# An antibody Fv against the nucleotide exchange factor GrpE

The target is GrpE from Actinomycetes: MLTETGAPAETGLLKRERKTLVETCIYVRDRATSKAIADRLAWALNEVGVVEDRPAGEPFDTARHEAGGTTPTADGRLAGTIAAVEISGYTDRGQVLRAPVVTVYQGDAR

The starting Fv (heavy chain H: and light chain L:, each numbered sequentially; target residues take no prefix): VH: QVQLQQPGAELVKPGASVKLSCKASGYTFNLADTNWVKQRPGQGLEWIGNIITVFGEFHYNEKFKNKATLTVDTSSSTAYMQLSSLTSDDSAVYYCANEVSGLLYWGQGTLVTVSA VL: DIVMTQAAPSVPVTPGESVSISCRSSKSVLFVFNNNRLYWFLQRPGQSPQLLIYRASNRASGVPDRFSGSGSGTAFTLRISRVEAEDVGVYYCLQSVMIPYTFGAGTKLELK

Predicted complex (target, then binder):
């Protein structure tokens, strides 16, 4: 039985506070121009279980990635792979917070 | 109540520079992101850049990186934008807009007129 | 860059009608925790922009409840029920998820 001590209310407050901090760290990480600031924020997020996803070079997967654009390639081996990450994705202990936005190689298929 | 004060107008000559100010009151300046926006007469709105004041990070629209220089003076709660090498294309209203807790508050704008 | 498209440059309206203004983005404006970083502003003639809606659907303080925002990801709508004369002006959407921040070209609400 949950008591009148407010255990669920305190847990809800702590989750809301953590969410605010994580959101703020990601907001600044997305905009940081200093490598030192960016790396420190990424490290801190990872320490609390919020993992950055930058899948450059991987196959594009519509279930996990958002296409922000394409870039042409004459190399058929690159077609359908991720050329660049426009916006990092994040997961929080296995839960997707945001899919990465990526540029996908578009082949000159025949 | 959040208030942003901007001078009403600036008349400047081609080739000169002008430094526009945006003084904040009624809120903690260090917690606000200050945005600058250009509006040519009869035209839409165009984002110039901002500062994330708490981290001292400045960001520019690529179109304006060689035109605008953003600075802040936290002791006076004032954001500044300097526009350099002015031409007639720079004649516009320039707004500051502070983002605080997801809300965005606008100044009244400064009309910059570039005239020989 | 994210392109914000307001397909209608103007919408004529009779006072008392309800209208919808659309805004589409070329890329998702959804941030983490279901936060669509999408704003709606009204600029009345001769005035600075005024915030109407933030986070796609939240009304700013003091904005009448006849204004409502909806949508997610890449497609957004501002609804104005029972339009009044004071609602005349240009409506802009803005995304703030990716630098540079970008506005729609605006939709002018005009009285017939």
């Amino acid at each position: 039985m949950l008591t009148e001590t407010g255990a669920p209310a305190e847990t809800g407050l702590l989750k809301r506070e953590r969410k605010t901090l994580v959101e703020t760290c990601i907001y600044v990480r997305d905009r940081a121009t200093s490598k030192a600031i960016a790396d420190r924020l990424a490290w801190a997020l990872n320490e609390v279980g919020v993992v950055e996803d930058r899948p450059a070079g991987e196959p594009f997967d519509t279930a996990r990635h958002e296409a922000g654009g394409t870039t042409p390639t004459a190399d058929g081996r690159l077609a359908g792979t991720i050329a660049a990450v426009e916006i990092s994705g994040y997961t929080d202990r296995g839960q997707v917070l945001r899919a990465p936005v990526v540029t996908v190689y578009q082949g000159d298929a025949r | 109540q959040v208030q942003l004060q901007q001078p009403g107008a600036e008349l400047v000559k081609p080739g000169a520079s002008v430094k526009l100010s945006c003084k904040a009151s009624g809120y903690t300046f260090n917690l606000a992101d200050t945005n600058w926006v250009k509006q040519r007469p009869g035209q839409g709105l165009e984002w110039i850049g901002n500062i994330i004041t708490v981290f001292g990070e400045f960001h520019y629209n690529e179109k304006f990186k060689n035109k605008a220089t953003l600075t802040v003076d936290t002791s006076s709660s004032t954001a500044y934008m300097q526009l350099s090498s002015l031409t007639s294309d720079d004649s516009a209203v320039y707004y500051c807009a502070n983002e605080v807790s997801g809300l965005l508050y606008w100044g009244q704008g400064t009309l910059v007129t570039v005239s020989a | 860059d994210i392109v914000m498209t307001q397909a209608a440059p103007s919408v004529p309206v009779t006072p008392g009608e309800s209208v919808s203004i659309s805004c589409r983005s070329s890329k998702s404006v959804l941030f983490v925790f279901n936060n669509n970083r999408l704003y709606w502003f009204l600029q009345r003639p001769g005035q600075s922009p005024q915030l109407l809606i933030y986070r796609a659907s939240n009304r700013a303080s003091g904005v009448p409840d006849r204004f409502s925002g909806s949508g997610s990801g890449t497609a957004f709508t501002l609804r104005i029920s029972r339009v009044e004369a004071e609602d005349v002006g240009v409506y802009y959407c803005l995304q703030s998820v990716m630098i540079p921040y970008t506005f729609g070209a605006g939709t002018k609400l005009e009285l017939k």

All structures and outcomes here are computed, and none was measured in a laboratory.

## 1. L:V32H/L:Y101W

The modeled complex suggests that L:V32H/L:Y101W loosens binding relative to the starting design, the first incumbent. In CDR-L1, L:Val32 lies against Glu23, Ile26, Leu97 and Arg98, while L:Tyr101 in CDR-L3 hydrogen-bonds to Arg31. The variant docks differently, with the histidine grazing Thr33 and the tryptophan finding no lasting partner. Either larger side chain may fit the original site poorly.

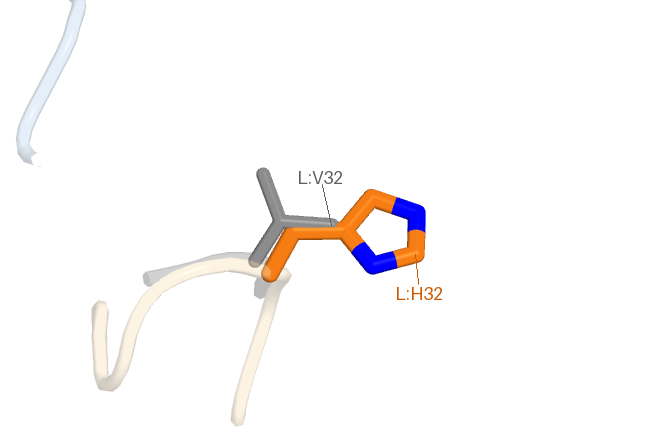
L:V32H, with the old binder laid onto the new pose and no target residue near enough to draw (close-ups show old side chains in gray, new in orange and target residues in blue). Only one of the repeated predictions is pictured each time, with dashes for its possible hydrogen bonds; the text goes by what most predictions agree on, which may be fewer bonds.

## 2. H:D33I/H:F55A/L:S28K/L:S96F

Computationally, this variant binds far less favorably than the incumbent. It has no reliable pose, so only the old contacts can guide interpretation. Isoleucine cannot make H:Asp33's hydrogen bond to Tyr27, and alanine offers Val28 much less surface than H:Phe55. L:Ser28 and L:Ser96 bond to Glu66 and Arg31 through their backbones, which bulkier side chains might displace.

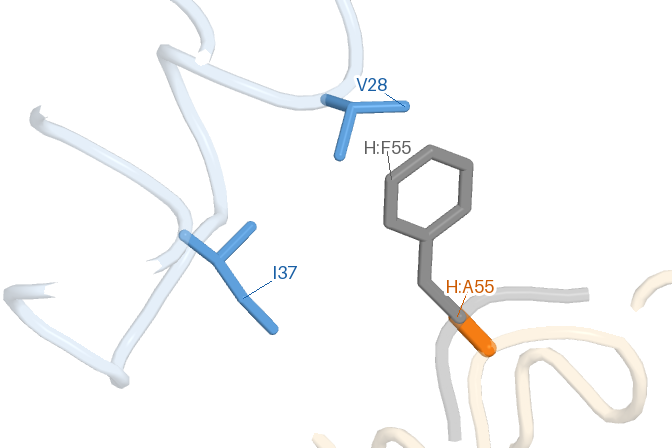
H:F55A, laid onto the incumbent's pose, near Val28 and Ile37.

## 3. H:F55W/H:E57Y/L:F33M/L:V97N

Once these swaps are introduced, the predicted interaction weakens, and the docking becomes uncertain. In the incumbent's CDR-H2, H:Phe55 covers Val28, and H:Glu57 rests on Ala32 and hydrogen-bonds to Thr33. L:Phe33 spans Lys19, Val22, Glu23 and Leu97, while L:Val97 only brushes Arg31. Larger rings in CDR-H2 or the loss of a flat one in CDR-L1 could each be responsible.

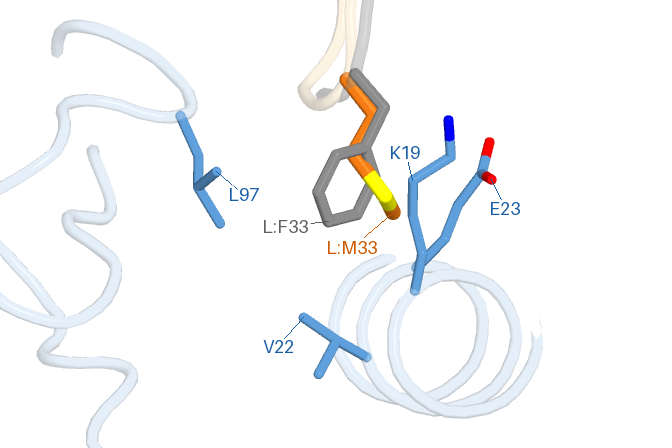
L:F33M, laid onto the incumbent's pose, beside Lys19, Val22, Glu23 and Leu97.

## 4. H:D33G/L:V32L/L:F33W/L:N35F

The model suggests that this combination loosens binding greatly, leaving no dependable arrangement. It removes the side chains that hydrogen-bond to Tyr27 (H:Asp33) and Glu23 (L:Asn35). It also enlarges L:Val32 and L:Phe33, which already sit against the helix bearing Glu23, so crowding is plausible.

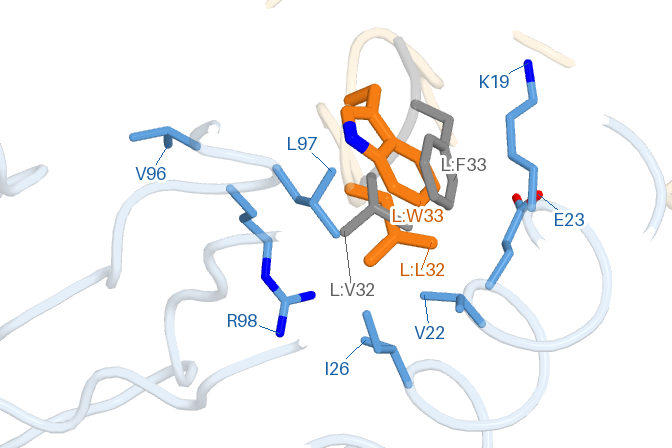
L:F33W and L:V32L, laid onto the incumbent's pose, near Val22, Glu23, Ile26 and Leu97.

## 5. L:S96Y/L:Y101F

In the computation, L:S96Y/L:Y101F binds much less favorably than the incumbent and cannot be placed with certainty. Both original residues hydrogen-bond to Arg31, L:Ser96 through its backbone. Phenylalanine lacks the tyrosine hydroxyl, and a ring at L:96 may obstruct the arginine's approach.

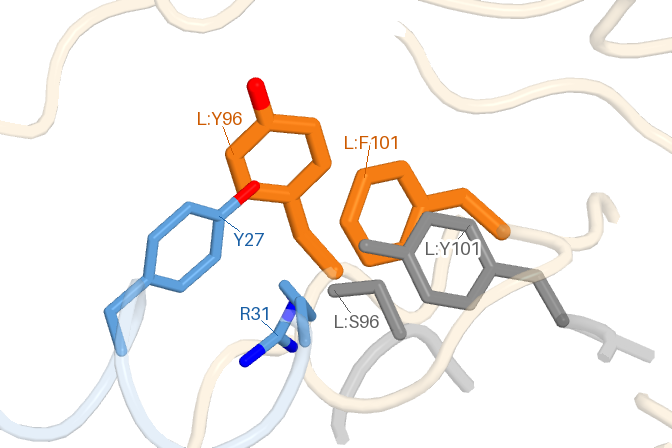
L:Y101F and L:S96Y, shown with Tyr27 and Arg31.

## 6. L:F33L/L:R37I

With L:F33L/L:R37I in place, the predicted interaction weakens and the pose is unresolved. L:Arg37 lies against Tyr27 but also near the like-charged Arg31. Any relief from removing that charge seems outweighed, perhaps by poorer contact with Tyr27 or by leucine covering less of Val22 and Leu97 than L:Phe33 does.

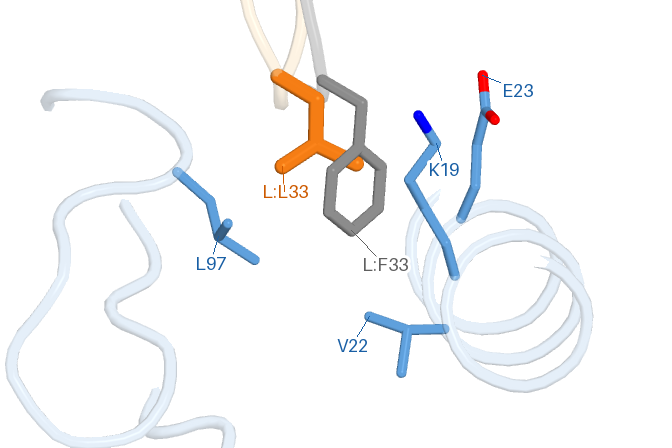
L:F33L, laid onto the incumbent's pose, facing Lys19, Val22, Glu23 and Leu97.

## 7. H:F55I/L:F31Q/L:F33L

Modeling suggests that these swaps loosen binding sharply, with no trustworthy docking. L:Phe31 normally nestles among Glu23, Ile26, Tyr27 and Arg98, where polar glutamine may substitute poorly. The rings over Val28 (H:Phe55) and Val22 (L:Phe33) disappear too, so the loss cannot be assigned to one site.

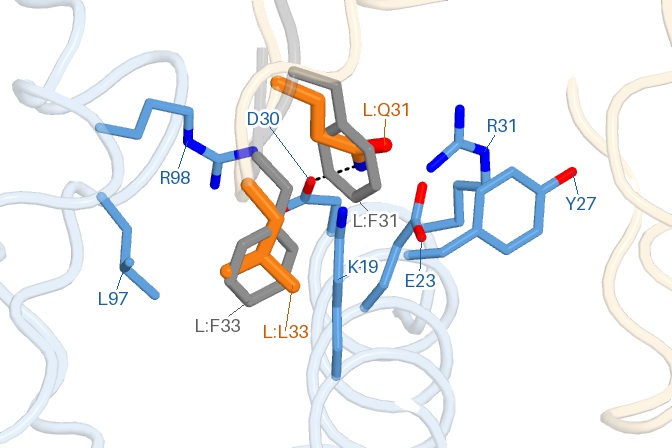
L:F31Q and L:F33L, with Lys19, Glu23, Tyr27, Leu97 and Arg98.

## 8. L:F31L/L:Y101F

Computationally, L:F31L/L:Y101F binds less favorably than the incumbent. The Fv adopts another pose, in which neither new residue keeps a consistent contact. The swaps shrink the side chain against Ile26 and Tyr27 and delete the hydroxyl available to Arg31. L:Y101F also appears in variant 5, which makes it a suspect, though it is never tested alone.

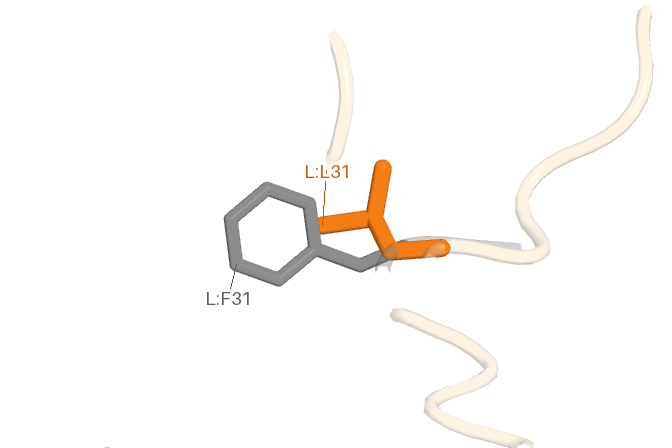
L:F31L, with the old binder laid onto the new pose and no target residue within drawing range.

## 9. H:E57D/L:F33L/L:I99K

Once this trio is introduced, predicted binding weakens, and no pose is well supported. Aspartate may be too short for H:Glu57's hydrogen bonds to Thr33, and L:Phe33 again loses its ring. L:Ile99 rests against Arg31, so lysine there could bring like charges together.

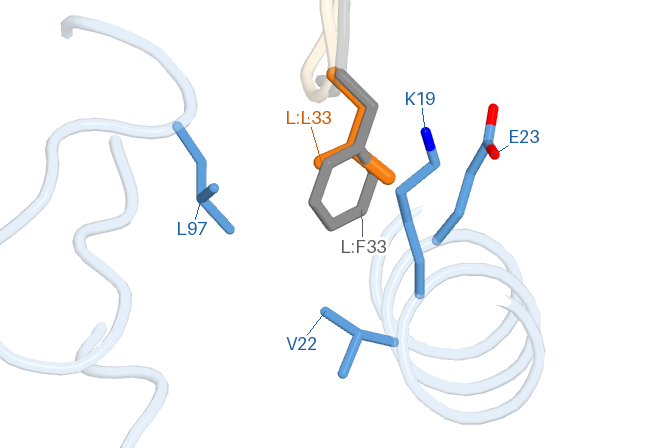
L:F33L, laid onto the incumbent's pose, alongside Lys19, Val22, Glu23 and Leu97.

## 10. H:E57M/L:V97L

The modeled complex suggests that H:E57M/L:V97L tightens binding, and this variant becomes the incumbent. H:Met57 gives up glutamate's hydrogen bonds to Thr33 and lies along Val28, Arg31 and Ala32. L:Leu97 reaches Ile87, whereas valine merely skimmed Arg31, and L:Ile99 slips off Arg31.

Added nonpolar contact probably repays the lost bonds, since exposed polar groups can bond to water anyway. The two swaps share the credit.

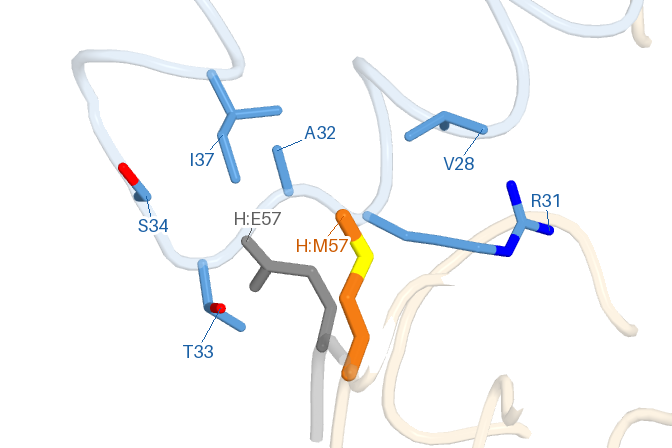
H:E57M, near Val28, Arg31, Ala32 and Thr33.

## 11. H:N30T/H:I52M/L:F31L

In the computation, this variant binds more favorably than the incumbent and replaces it. H:Met52 touches both Tyr27 and Arg31, where isoleucine had been meeting only Arg31. L:Leu31 keeps the contacts with Glu23, Ile26 and Tyr27, and its backbone now hydrogen-bonds to Arg98. Position H:30, in CDR-H1, has no lasting contact before or after. Elsewhere, L:Leu97 gains a backbone bond to Arg31, while H:His59 stops leaning on that residue.

L:F31L also features in the losing variant 8, so its value may depend on the accompanying swaps.

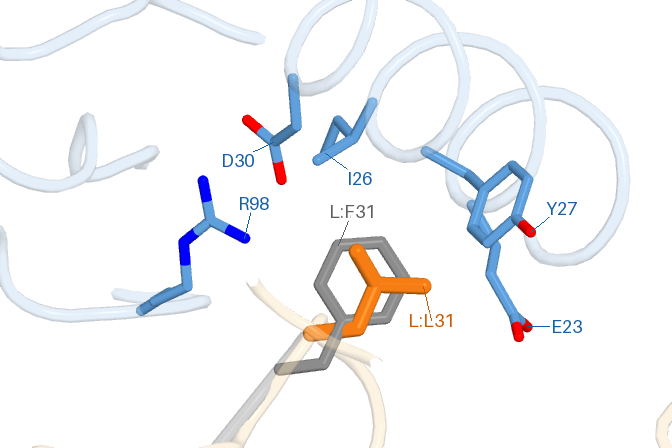
L:F31L, among Glu23, Ile26, Tyr27 and Arg98.

## 12. H:D33N/H:F58V/L:L31P/L:F33L

With these swaps, the predicted interaction weakens greatly and the docking is indeterminate. Proline restricts the backbone and could distort CDR-L1 just where L:Leu31 bonds to Arg98, close to the newly shortened L:33. The heavy-chain swaps neutralize Tyr27's partner H:Asp33 and trim H:Phe58, which only grazes Thr33.

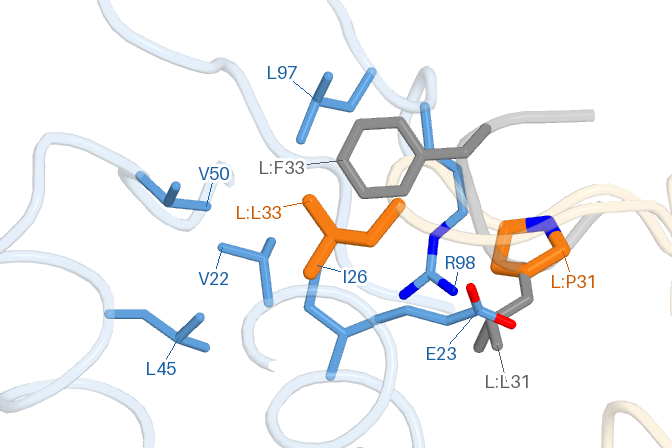
L:F33L and L:L31P, laid onto the incumbent's pose, near Val22, Glu23, Ile26, Leu97 and Arg98.

## 13. L:N35E/L:L97T

The model suggests that L:N35E/L:L97T loosens binding substantially. L:Asn35 touches and hydrogen-bonds to Glu23, whereas glutamate sets a negative charge beside that acid. L:Thr97 keeps the backbone bond to Arg31 but no longer reaches Ile87, and L:Leu31 loses Ile26. Repulsion and reduced nonpolar contact probably both contribute.

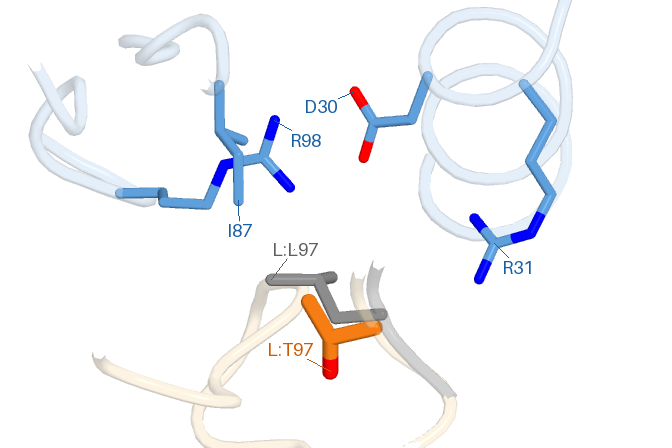
L:L97T, with Asp30, Arg31, Ile87 and Arg98.

## 14. H:F58H/L:L31I/L:L97S

Computationally, this variant binds far less favorably than the incumbent and lacks a credible pose. Serine is probably too short to replace L:Leu97 against Ile87. Isoleucine branches nearer the backbone than L:Leu31 and may sit awkwardly between Ile26 and Tyr27. H:Phe58's faint contact with Thr33 explains little.

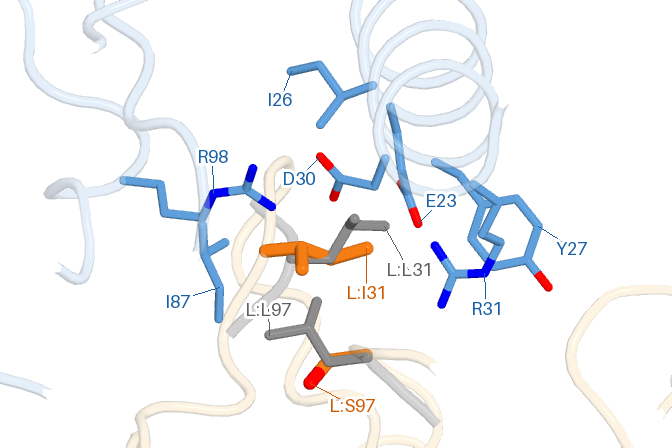
L:L31I and L:L97S, laid onto the incumbent's pose, near Ile26, Tyr27, Arg31, Ile87 and Arg98.

## 15. H:E99Q/L:L97Y

Once H:E99Q/L:L97Y is introduced, predicted binding weakens sharply, and the complex cannot be modeled reliably. Tyrosine may be too bulky for L:Leu97's place by Ile87 and Arg31. H:Glu99, in CDR-H3, makes only marginal contact with Tyr27, which does not reveal whether its charge matters.

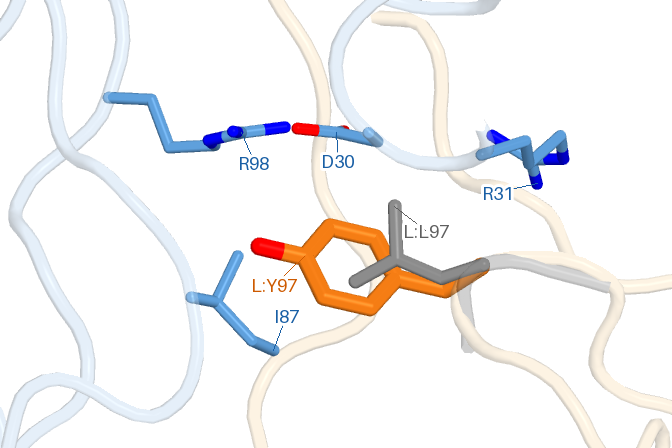
L:L97Y, laid onto the incumbent's pose, beside Asp30, Arg31, Ile87 and Arg98.

## 16. L:L30Q/L:N35D/L:S96T

Modeling suggests that this set loosens binding greatly, leaving the pose in doubt. Aspartate has nearly the shape of L:Asn35 but would confront Glu23 with a like charge, echoing variant 13. Threonine's extra methyl might disturb L:Ser96's backbone bond to Arg31. L:Leu30 only skims the target's Leu97 and Arg98, so its role is unclear.

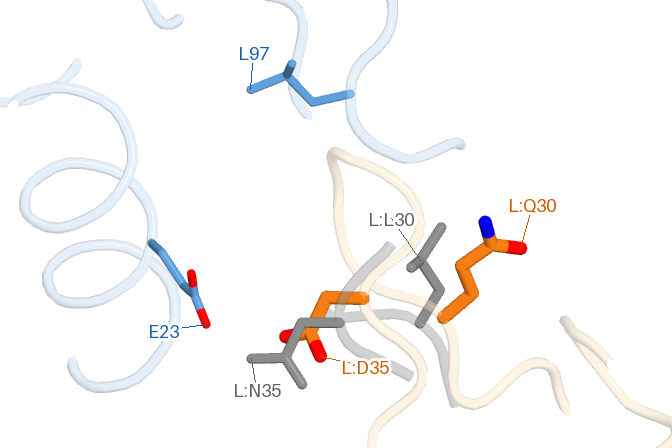
L:N35D and L:L30Q, laid onto the incumbent's pose, with Glu23 and Leu97.

## 17. H:L31G/H:T34S/H:T53I/L:Y101D

In the computation, this variant binds more favorably than the incumbent and succeeds it. L:Asp101 turns tyrosine's hydrogen bond with Arg31 into a salt bridge. H:His59 and L:Ile99 settle against Arg31 again, although L:Leu97's backbone bond to it is lost. L:Arg37 no longer sits close to Arg31 and hydrogen-bonds to Tyr27, while H:Asp33 stops doing so.

Charge pairing is the likeliest explanation, consistent with the losses for tryptophan and phenylalanine at L:101. The heavy-chain positions have no stable target contact before or after, but those swaps could help by reshaping their loops.

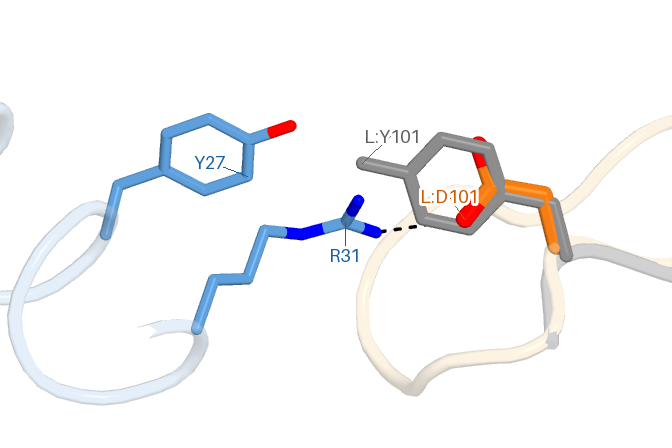
L:Y101D, shown with Tyr27 and Arg31.

## 18. L:L31D/L:F33I

With L:L31D/L:F33I in place, the predicted interaction weakens greatly, and no convincing pose emerges. Aspartate would put a charge against Ile26 and Tyr27, close to the acidic Glu23. Isoleucine probably cannot match L:Phe33's spread across Lys19, Val22, Glu23 and Leu97.

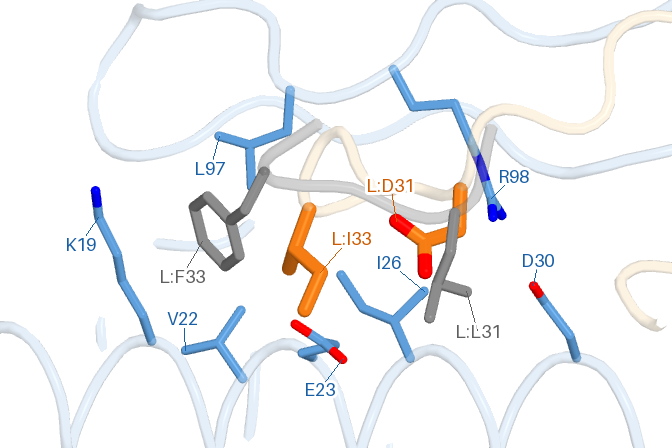
L:F33I and L:L31D, laid onto the incumbent's pose, near Lys19, Val22, Glu23, Ile26 and Leu97.

## What the predictions favor against GrpE

The best design is variant 17, which also carries the swaps of variants 10 and 11. It has a confidently modeled interface and is predicted to bind far better than the starting Fv.

Final sequence: VH: QVQLQQPGAELVKPGASVKLSCKASGYTFTGADSNWVKQRPGQGLEWIGNIMIVFGMFHYNEKFKNKATLTVDTSSSTAYMQLSSLTSDDSAVYYCANEVSGLLYWGQGTLVTVSA VL: DIVMTQAAPSVPVTPGESVSISCRSSKSVLLVFNNNRLYWFLQRPGQSPQLLIYRASNRASGVPDRFSGSGSGTAFTLRISRVEAEDVGVYYCLQSLMIPDTFGAGTKLELK

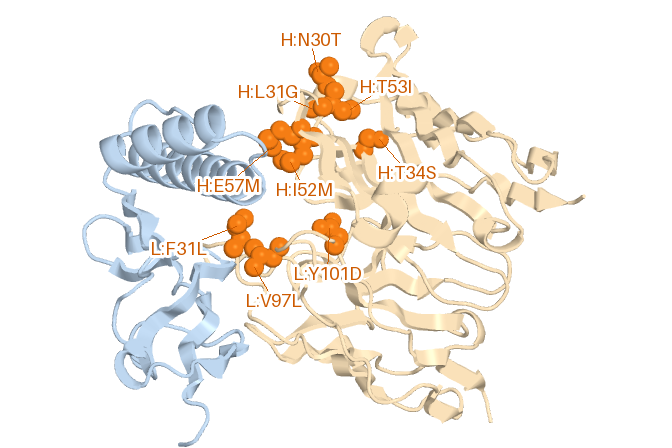
The final complex, with the target pale blue, the binder pale orange and side chains that differ from the start as orange spheres.

Because swaps always come in groups, each preference is an inference. Around Arg31, the predictions favor an acid at L:101, with L:Ser96 and H:His59 supplying hydrogen bonds. Flexible nonpolar methionines at H:52 and H:57 cover Tyr27, Arg31 and Ala32, and phenylalanine at H:55 covers Val28.

Along the same helix, they favor nonpolar side chains at L:Leu31, L:Val32 and L:Phe33. Glu23 suits a neutral donor at L:Asn35 and a positive partner at L:Arg55, while Tyr27 bonds to L:Arg37. On the neighboring strand, L:Leu97 and L:Met98 meet Ile87, and L:Lys27 pairs with Glu86.

The predictions disfavor acids near Glu23, a polar residue or proline at L:31, extra bulk at L:32 or L:96, and polar or aromatic replacements for L:Leu97. Every variant that replaces H:Asp33, H:Phe55 or L:Phe33 also fares worse, so these are best retained.